# Side-chain changes in a minibinder against an IS200-like transposase

The target is a bacterial transposase IS200-like domain-containing protein, possibly a single domain of it. The site lies mostly on helices near its C-terminus, where hydrophobic and aromatic side chains mix with acidic ones, and extends to a neighbouring strand and loop.

Target sequence: MKCKKEEFIEGAVFHFYNKTPERKLLFKCDNDYKYFLTKFKRDIKKYPCEVYAYCLMPNHFHFCLKQNSEKPIYRIFNDTLTSYALHYNSKYNLKGKLLQDRQQNKRIVNDSYLIAICKYIHNNPHKAGLVDDLEKWQYSNYLEYIGKRNGTLFSVELLENYHDDFLNYQDEMEEYQKNIDDKEFIDLLIDYELSKT

Starting minibinder: MSRRERYEARLKKAFFGFMDELEEAVEEVKRTGGGMSPEEMAEELRRKADEIIERIKRRYGVDLSFLRKNFYAYIDYLVQ

Modelled complex:
């Protein structure tokens, strides 16, 4: 699914998703993840946004971003993915497209879903069985929200506006992992929204 | 395909079937419901959601009622 260009207005919040075709690895080593994030950090300066949540997975990524200017934030990914694809193809001596042609995105208009989407994004590595403990996954901004890392790719605004949700975020995430109904619904809903044409 | 994978595939089909029917119902209510408040539309759609849950159970053998509160909250979002 893809939002229309006129939906990209200041203050709007979006969930972005993209993956490699046929479960091909998007990130093969630590340096690949860090290269992507370095370019993403560069490009958000051109298209101001709040980085509410992100998670890089071996074959896909999720971002939840709030647009902070009239410049449409989907363009961040045009620039970041162009740079990353050149890096990837050069490093691994490959040709062709790295990602599927359509970036998938969904506008988030209900505050009730915002925190649930953040939890969904942060929980990806646990759901995938890559880690038992989300503290062990370095390629999301979960660590900033639980005070275990001092990176810049997180949102102070989100923390301030949803203070109670983040006060005990690690405990909230552990409870999220145990609440099968909410987790199941969000997983299925996102899959449904991403599958629509 | 493992037993878990078969269950997950069937659940996903049932959920997608539910959501397709729900979105059709939302479009119909919005098209024909001039004069209805968002709360009136939400109440109508909650009734329809309960009916869809029963149809999906018959069609796919999957009882989505464990997600009823989530469906209701989603309906409230859709009618805003």
């Amino acid at each position: 699914m893809k939002c229309k260009k006129e939906e990209f207005i200041e203050g709007a919040v979006f969930h972005f998703y993209n993956k490699t075709p046929e479960r091909k690895l998007l990130f093969k080593c630590d340096n690949d993840y860090k290269y992507f994030l370095t370019k993403f950090k560069r490009d958000i300066k051109k298209y101001p946004c709040e980085v509410y949540a992100y998670c890089l997975m071996p074959n896909h990524f999720h971002f939840c971003l709030k647009q902070n200017s009239e410049k449409p934030i989907y363009r961040i990914f045009n620039d970041t993915l162009t740079s990353y694809a050149l890096h990837y193809n050069s490093k691994y001596n490959l040709k062709g497209k790295l990602l599927q042609d359509r970036q998938q995105n969904k506008r988030i208009v209900n505050d009730s879903y915002l925190i649930a989407i953040c939890k969904y994004i942060h929980n990806n590595p646990h759901k995938a069985g890559l880690v038992d403990d989300l503290e062990k996954w370095q390629y999301s901004n979960y660590l900033e929200y639980i005070g275990k890392r001092n990176g810049t790719l997180f949102s102070v605004e989100l923390l301030e506006n949803y203070h109670d949700d983040f006060l005990n975020y690690q405990d909230e995430m552990e409870e999220y992992q145990k609440n099968i109904d909410d987790k199941e619904f969000i997983d299925l809903l996102i899959d449904y929204e991403l599958s629509k044409t | 395909m493992s037993r878990r994978e078969r269950y997950e595939a069937r659940l996903k089909k049932a959920f997608f079937g539910f959501m397709d029917e729900l979105e059709e119902a939302v479009e119909e209510v919005k098209r024909t419901g001039g004069g209805m408040s968002p709360e009136e539309m939400a109440e109508e759609l909650r009734r329809k959601a309960d009916e869809i849950i029963e149809r999906i159970k018959r069609r796919y053998g999957v009882d989505l009622s464990f997600l009823r509160k989530n469906f209701y909250a989603y309906i409230d979002y859709l009618v805003q």

All structures and binding effects here are computational predictions, with no experimental measurements behind them.

Residues numbered up to 80 belong to the binder, and those above 100 to the target. Initially, binder helix 1 lies along target residues E184 to K196, while helix 3 meets D181, D182, F185, L189, V109 and N110. Each step modifies the template, meaning the best design so far.

## 1. F15Y/F16L

With F15Y/F16L, computed binding goes down sharply, and the starting design remains the template. In helix 1, F15 rests on target F185, L188 and L189, and F16 on D191, Y192 and S195. The variant has no reliable docking arrangement. A hydroxyl may be costly in the greasy patch, and leucine offers less surface than a ring, but the effects cannot be separated.

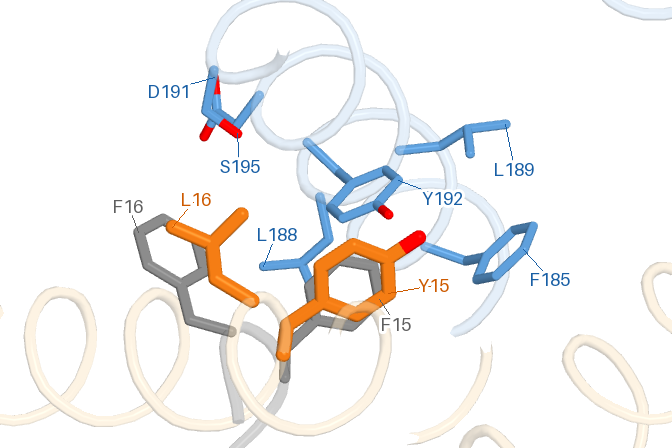
F15Y/F16L beside target F185, L188, L189, D191, Y192 and S195, with old side chains gray, new ones orange and target residues blue. Dashes in these pictures mark polar contacts in a single prediction; only those that persist from model to model count as bonds in the text.

## 2. F15V/Y77S

F15V/Y77S is expected to hurt and is dropped. Both changes shrink aromatic residues: F15 on the hydrophobic patch, and Y77 of helix 3 on target V109 and N110. Lost packing is a plausible cause, although the model cannot place the variant with confidence.

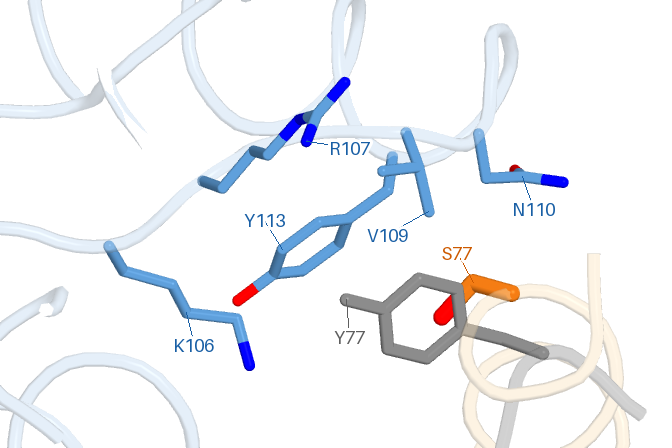
Y77S with target K106, R107, V109, N110 and Y113.

## 3. F66K/L67I/Y77F

Computed binding goes down for F66K/L67I/Y77F, so the template stays. In helix 3, F66 only grazes target D181 and E184, while L67 sits against D181 and F185. Lysine might seem suited to these acids, and the other changes are conservative, merely shifting a branch and removing a hydroxyl. The new binding mode is uncertain, and the old contacts do not explain the loss.

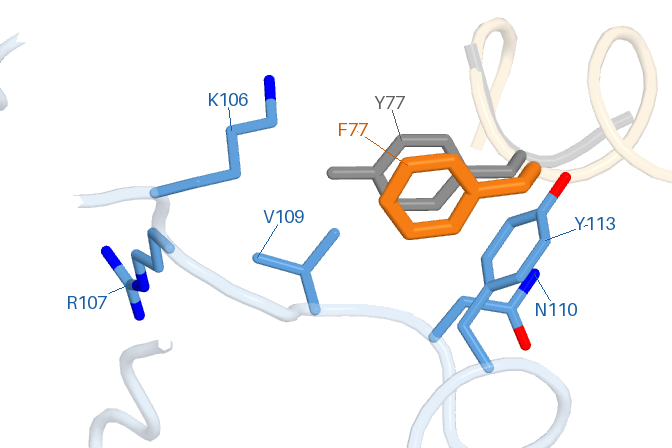
Y77F laid onto the earlier design's pose, near target V109, N110 and Y113.

## 4. M19F/L67P/Y74E

M19F/L67P/Y74E is expected to hurt badly and is discarded. Originally M19 touches target Y192, L67 meets D181 and F185, and Y74 covers F185 and L189. No dependable complex emerges. Proline may disrupt helix 3, glutamate brings charge to a hydrophobic surface, and phenylalanine may crowd position 19.

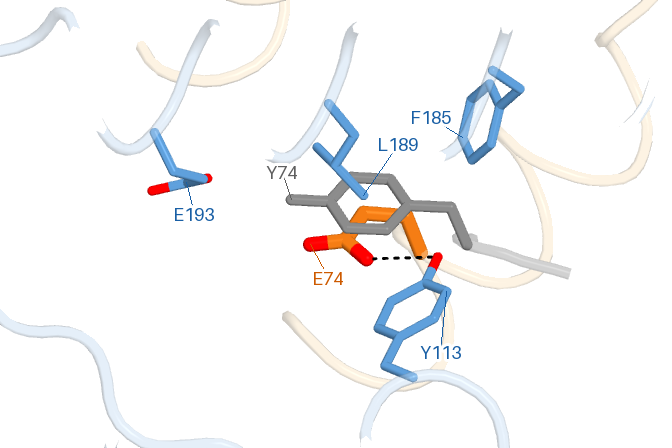
Y74E with target Y113, F185, L189 and E193.

## 5. L11V/E23L/Y74S

L11V/E23L/Y74S leaves computed binding about level, and the template is unchanged. V11 only brushes target E184 and L188, where leucine packed, and S74 scarcely reaches F185. L23 still leans on Y192 but loses glutamate's hydrogen bond to it and the salt bridge to K196. Possible compensations are that binder D20 now pairs with K196 and that position 23 no longer puts a negative charge beside target E193.

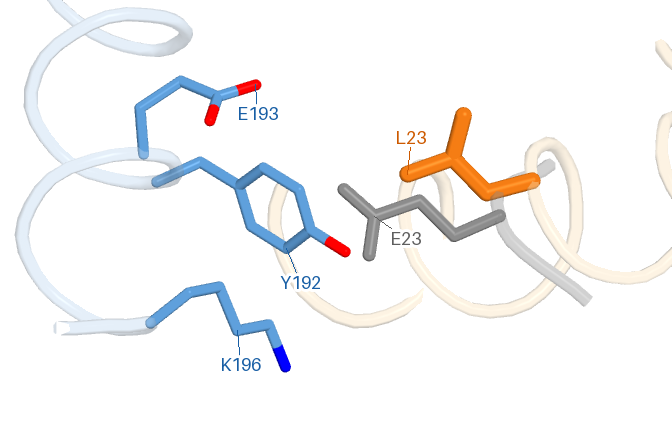
E23L with target Y192, E193 and K196.

## 6. L67V/F71M/Y77Q

With L67V/F71M/Y77Q, computed binding goes up, and this becomes the template. V67 and M71 both stay on target F185, though position 67 loses D181. Q77 only skims N110 and S112, where tyrosine lay against V109 and N110. Elsewhere, M19 gains L189 and Y74 leaves F185. Slimmer side chains may let the helices settle differently, but no single change can be credited.

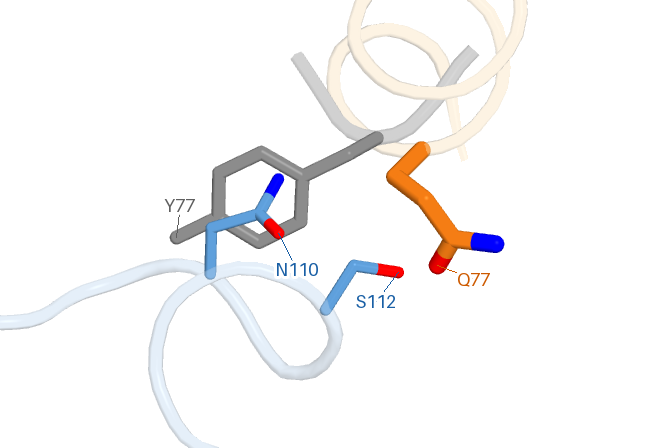
Y77Q near target N110 and S112, with the old binder laid onto the new pose.

## 7. M19L/E43D/F66L

Computed binding goes down steeply with M19L/E43D/F66L, which is set aside. In the template, M19 spans target L189 and Y192, F66 now packs against D181 and E184, and E43 in helix 2 has no lasting target contact. The variant's placement is unreliable. Leucine may lack methionine's reach or the ring's breadth, and aspartate generally suits helices less well than glutamate.

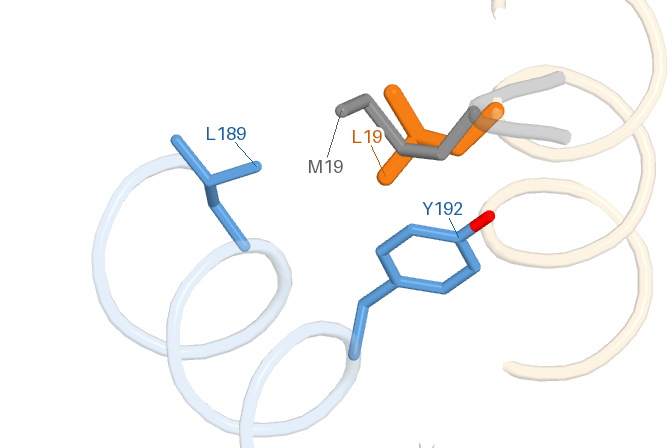
M19L with target L189 and Y192.

## 8. M36R/D76P

M36R/D76P is expected to help, and both changes enter the template. Neither loop position 36 nor helix 3 position 76 holds a steady target contact, before or after. However, Y74 returns to target F185 and Q80 gains V109. Proline might reshape the end of helix 3, an indirect effect that this pair of changes cannot establish.

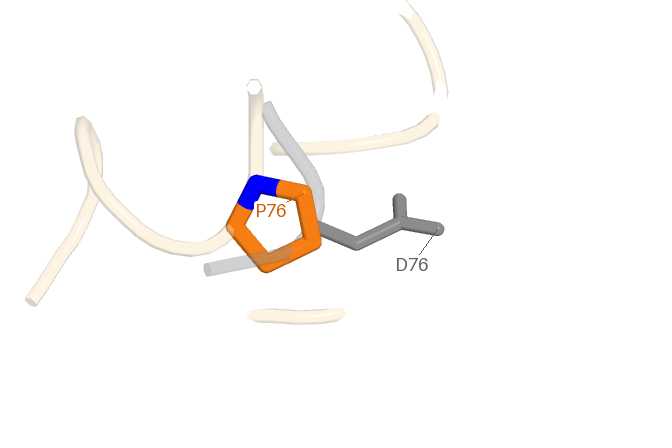
D76P with the old binder laid onto the new pose and no target residue close enough to draw.

## 9. E8Q/F66Y/Q77H

For E8Q/F66Y/Q77H, computed binding goes down, and the step 8 template stands. Position 8 in helix 1 gains a faint touch on target E184. Y66 keeps the packing on D181 and E184 and adds a hydrogen bond to E184. In this template, Q77 hydrogen-bonds to the backbone of V109 and N110 and rests on Y113, whereas H77 bonds and packs only with N110. That narrower hold may outweigh the new bond at 66.

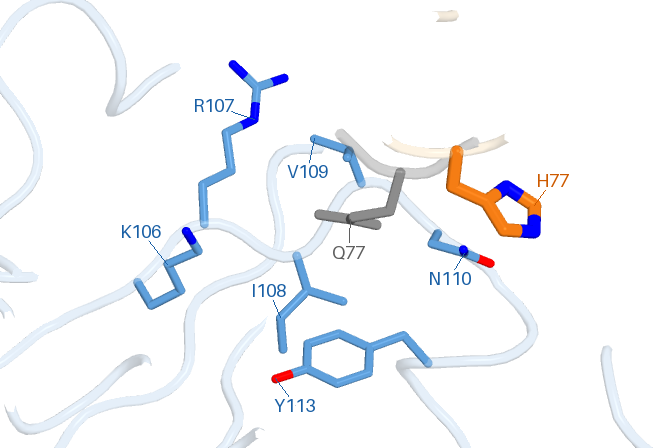
Q77H with target R107, V109, N110 and Y113.

## 10. F15V/F16I/E23K

F15V/F16I/E23K is expected to hurt severely and is not kept. It removes the helix 1 rings that cover target F185, L188, L189 and Y192. It also reverses the charge of E23, which hydrogen-bonds to Y192 and pairs with K196. With no trustworthy model of the complex, lost packing and lysine–lysine repulsion are both candidate causes.

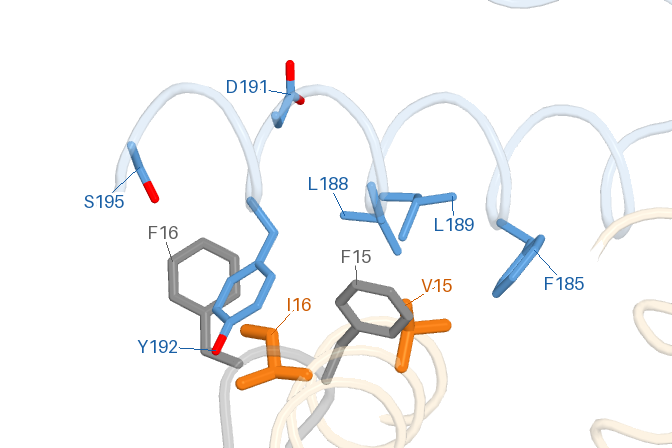
F15V/F16I with target F185, L188, L189, D191, Y192 and S195.

## 11. F15M/Q77H/Q80I

F15M/Q77H/Q80I sends computed binding far down, leaving the template in place. The changes affect F15 on the hydrophobic patch, Q77 on the target's loop backbone, and terminal Q80 on V109. The variant's position is unresolved. Flexible methionine may stand in poorly for a flat ring, and histidine may again fall short of glutamine's hydrogen bonding.

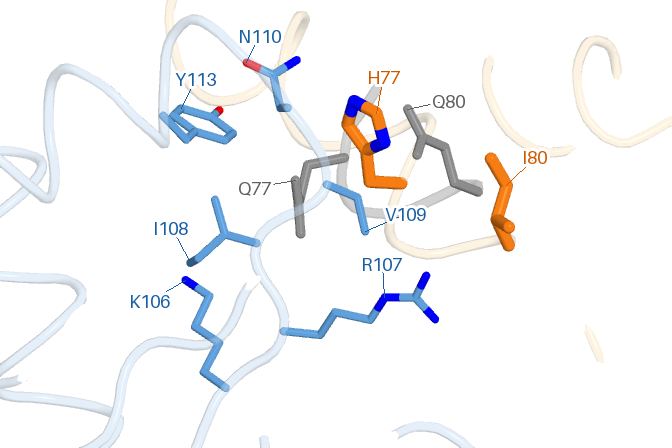
Q77H/Q80I with target R107, V109, N110 and Y113.

## 12. F15L/K69R/N70H

Computed binding goes down heavily with F15L/K69R/N70H, and none of it is carried forward. In helix 3, K69 only grazes target D182, while N70 hydrogen-bonds to it and lies against F185. No convincing docking is found. Histidine may not fit where asparagine does, and leucine may underfill the patch that F15 covers.

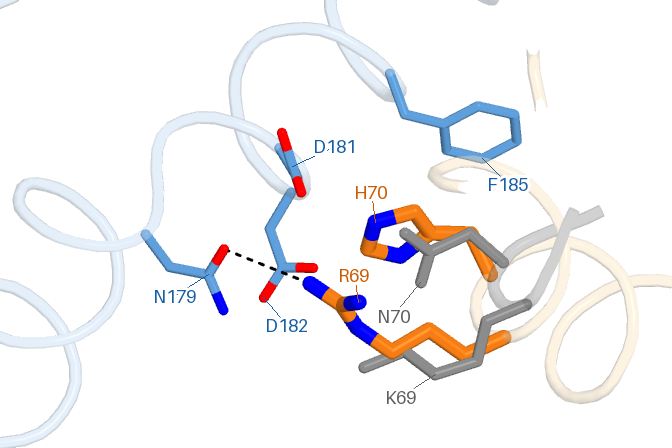
N70H/K69R with target N179, D181, D182 and F185.

## 13. M71W/Y74W

M71W/Y74W is expected to hurt, so the template holds. W71 loses methionine's contact with target F185. Y74 had packed against Y113, F185 and L189 and hydrogen-bonded to E193, but W74 keeps only F185. Although F66 now reaches F185, the indoles appear too bulky to seat well together.

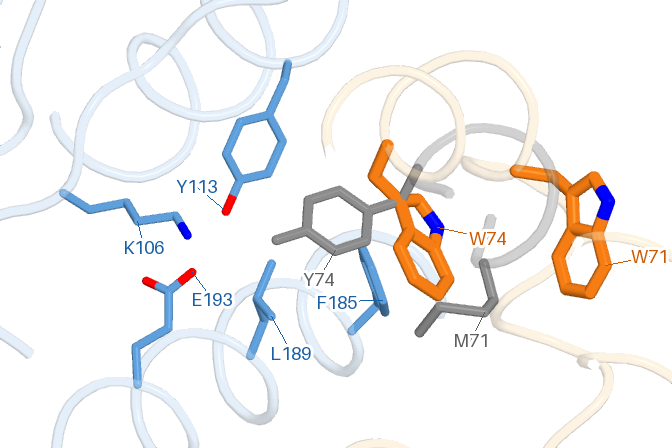
Y74W/M71W with target K106, Y113, F185, L189 and E193.

## 14. K13E/F66Y/M71I

With K13E/F66Y/M71I, computed binding goes up sharply, giving a new template. Position 13 in helix 1 has no steady target contact in either form. Y66 stays on target D181 and trades packing on E184 for a hydrogen bond, while I71 retains F185. K12 now packs on L188, and V67 on D181. The hydroxyl and a compact hydrophobe plausibly suit this surface, but F66Y also featured in the loss at step 9, so the credit belongs to the combination.

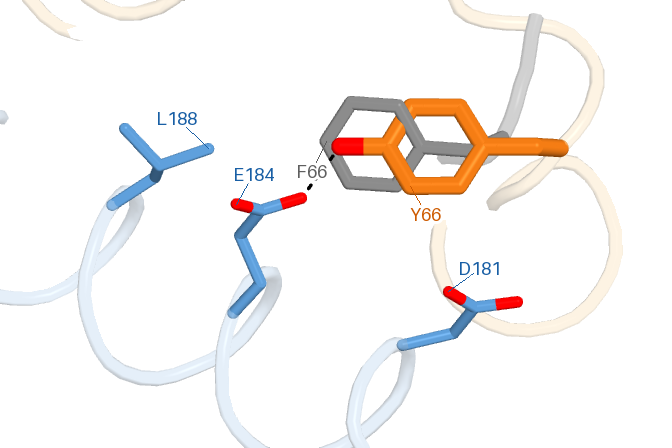
F66Y with target D181, E184 and L188.

## 15. K12A/D20G/Q77N

K12A/D20G/Q77N is expected to hurt greatly and is dropped. A12 hardly reaches target L188, and G20 gives up aspartate's hydrogen bond to Y192. Q77 had bonded to the backbone of R107, V109 and N110, but N77, a methylene shorter, merely brushes N110 and Y113. All the changes shorten side chains, suggesting that reach matters, and glycine may also loosen helix 1.

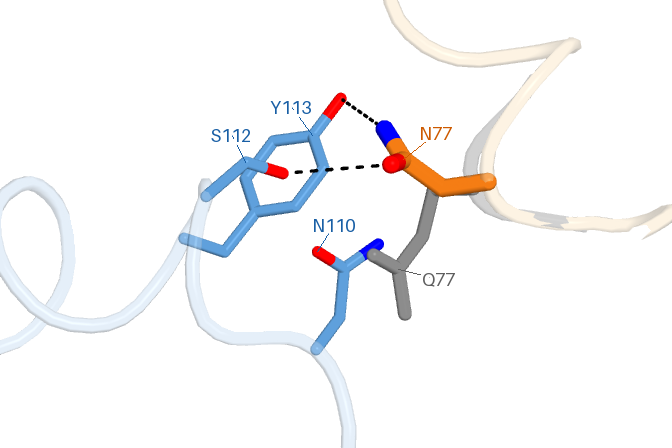
Q77N near target N110, S112 and Y113, with the old binder laid onto the new pose.

## The final design

The best design comes from step 14 and carries K13E/M36R/F66Y/L67V/M71I/D76P/Y77Q. Its interface is confidently modelled, and its predicted binding is far above that of the start.

Final sequence: MSRRERYEARLKEAFFGFMDELEEAVEEVKRTGGGRSPEEMAEELRRKADEIIERIKRRYGVDLSYVRKNIYAYIPQLVQ

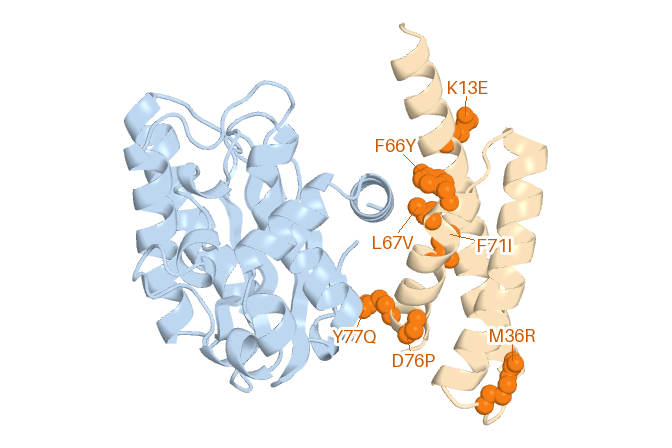
The final complex, with the target pale blue, the binder pale orange and side chains that differ from the start as orange spheres.

## What this target wants

The predictions favor hydrophobic cover of target F185, L188, L189 and Y192, supplied by binder F15, F16 and M19 in helix 1 and by V67, I71 and Y74 in helix 3. Every variant replacing F15, F16 or M19 lost predicted binding, though always alongside other changes. L11 and K12 add packing on L188.

Around this core, they favor polar groups with enough reach: Q77 for the backbone of target R107, V109 and N110, Y66 for E184, N70 for D182, and D20 and E23 for Y192, with E23 also pairing with K196. Positions 11, 23 and 74 show some latitude, since changing them together was about neutral.

Changes to avoid, judging from the combinations modelled, include smaller residues at 15 and 16, tryptophans at 71 and 74, proline at 67, lysine at 23 facing target K196, and histidine or asparagine in place of Q77.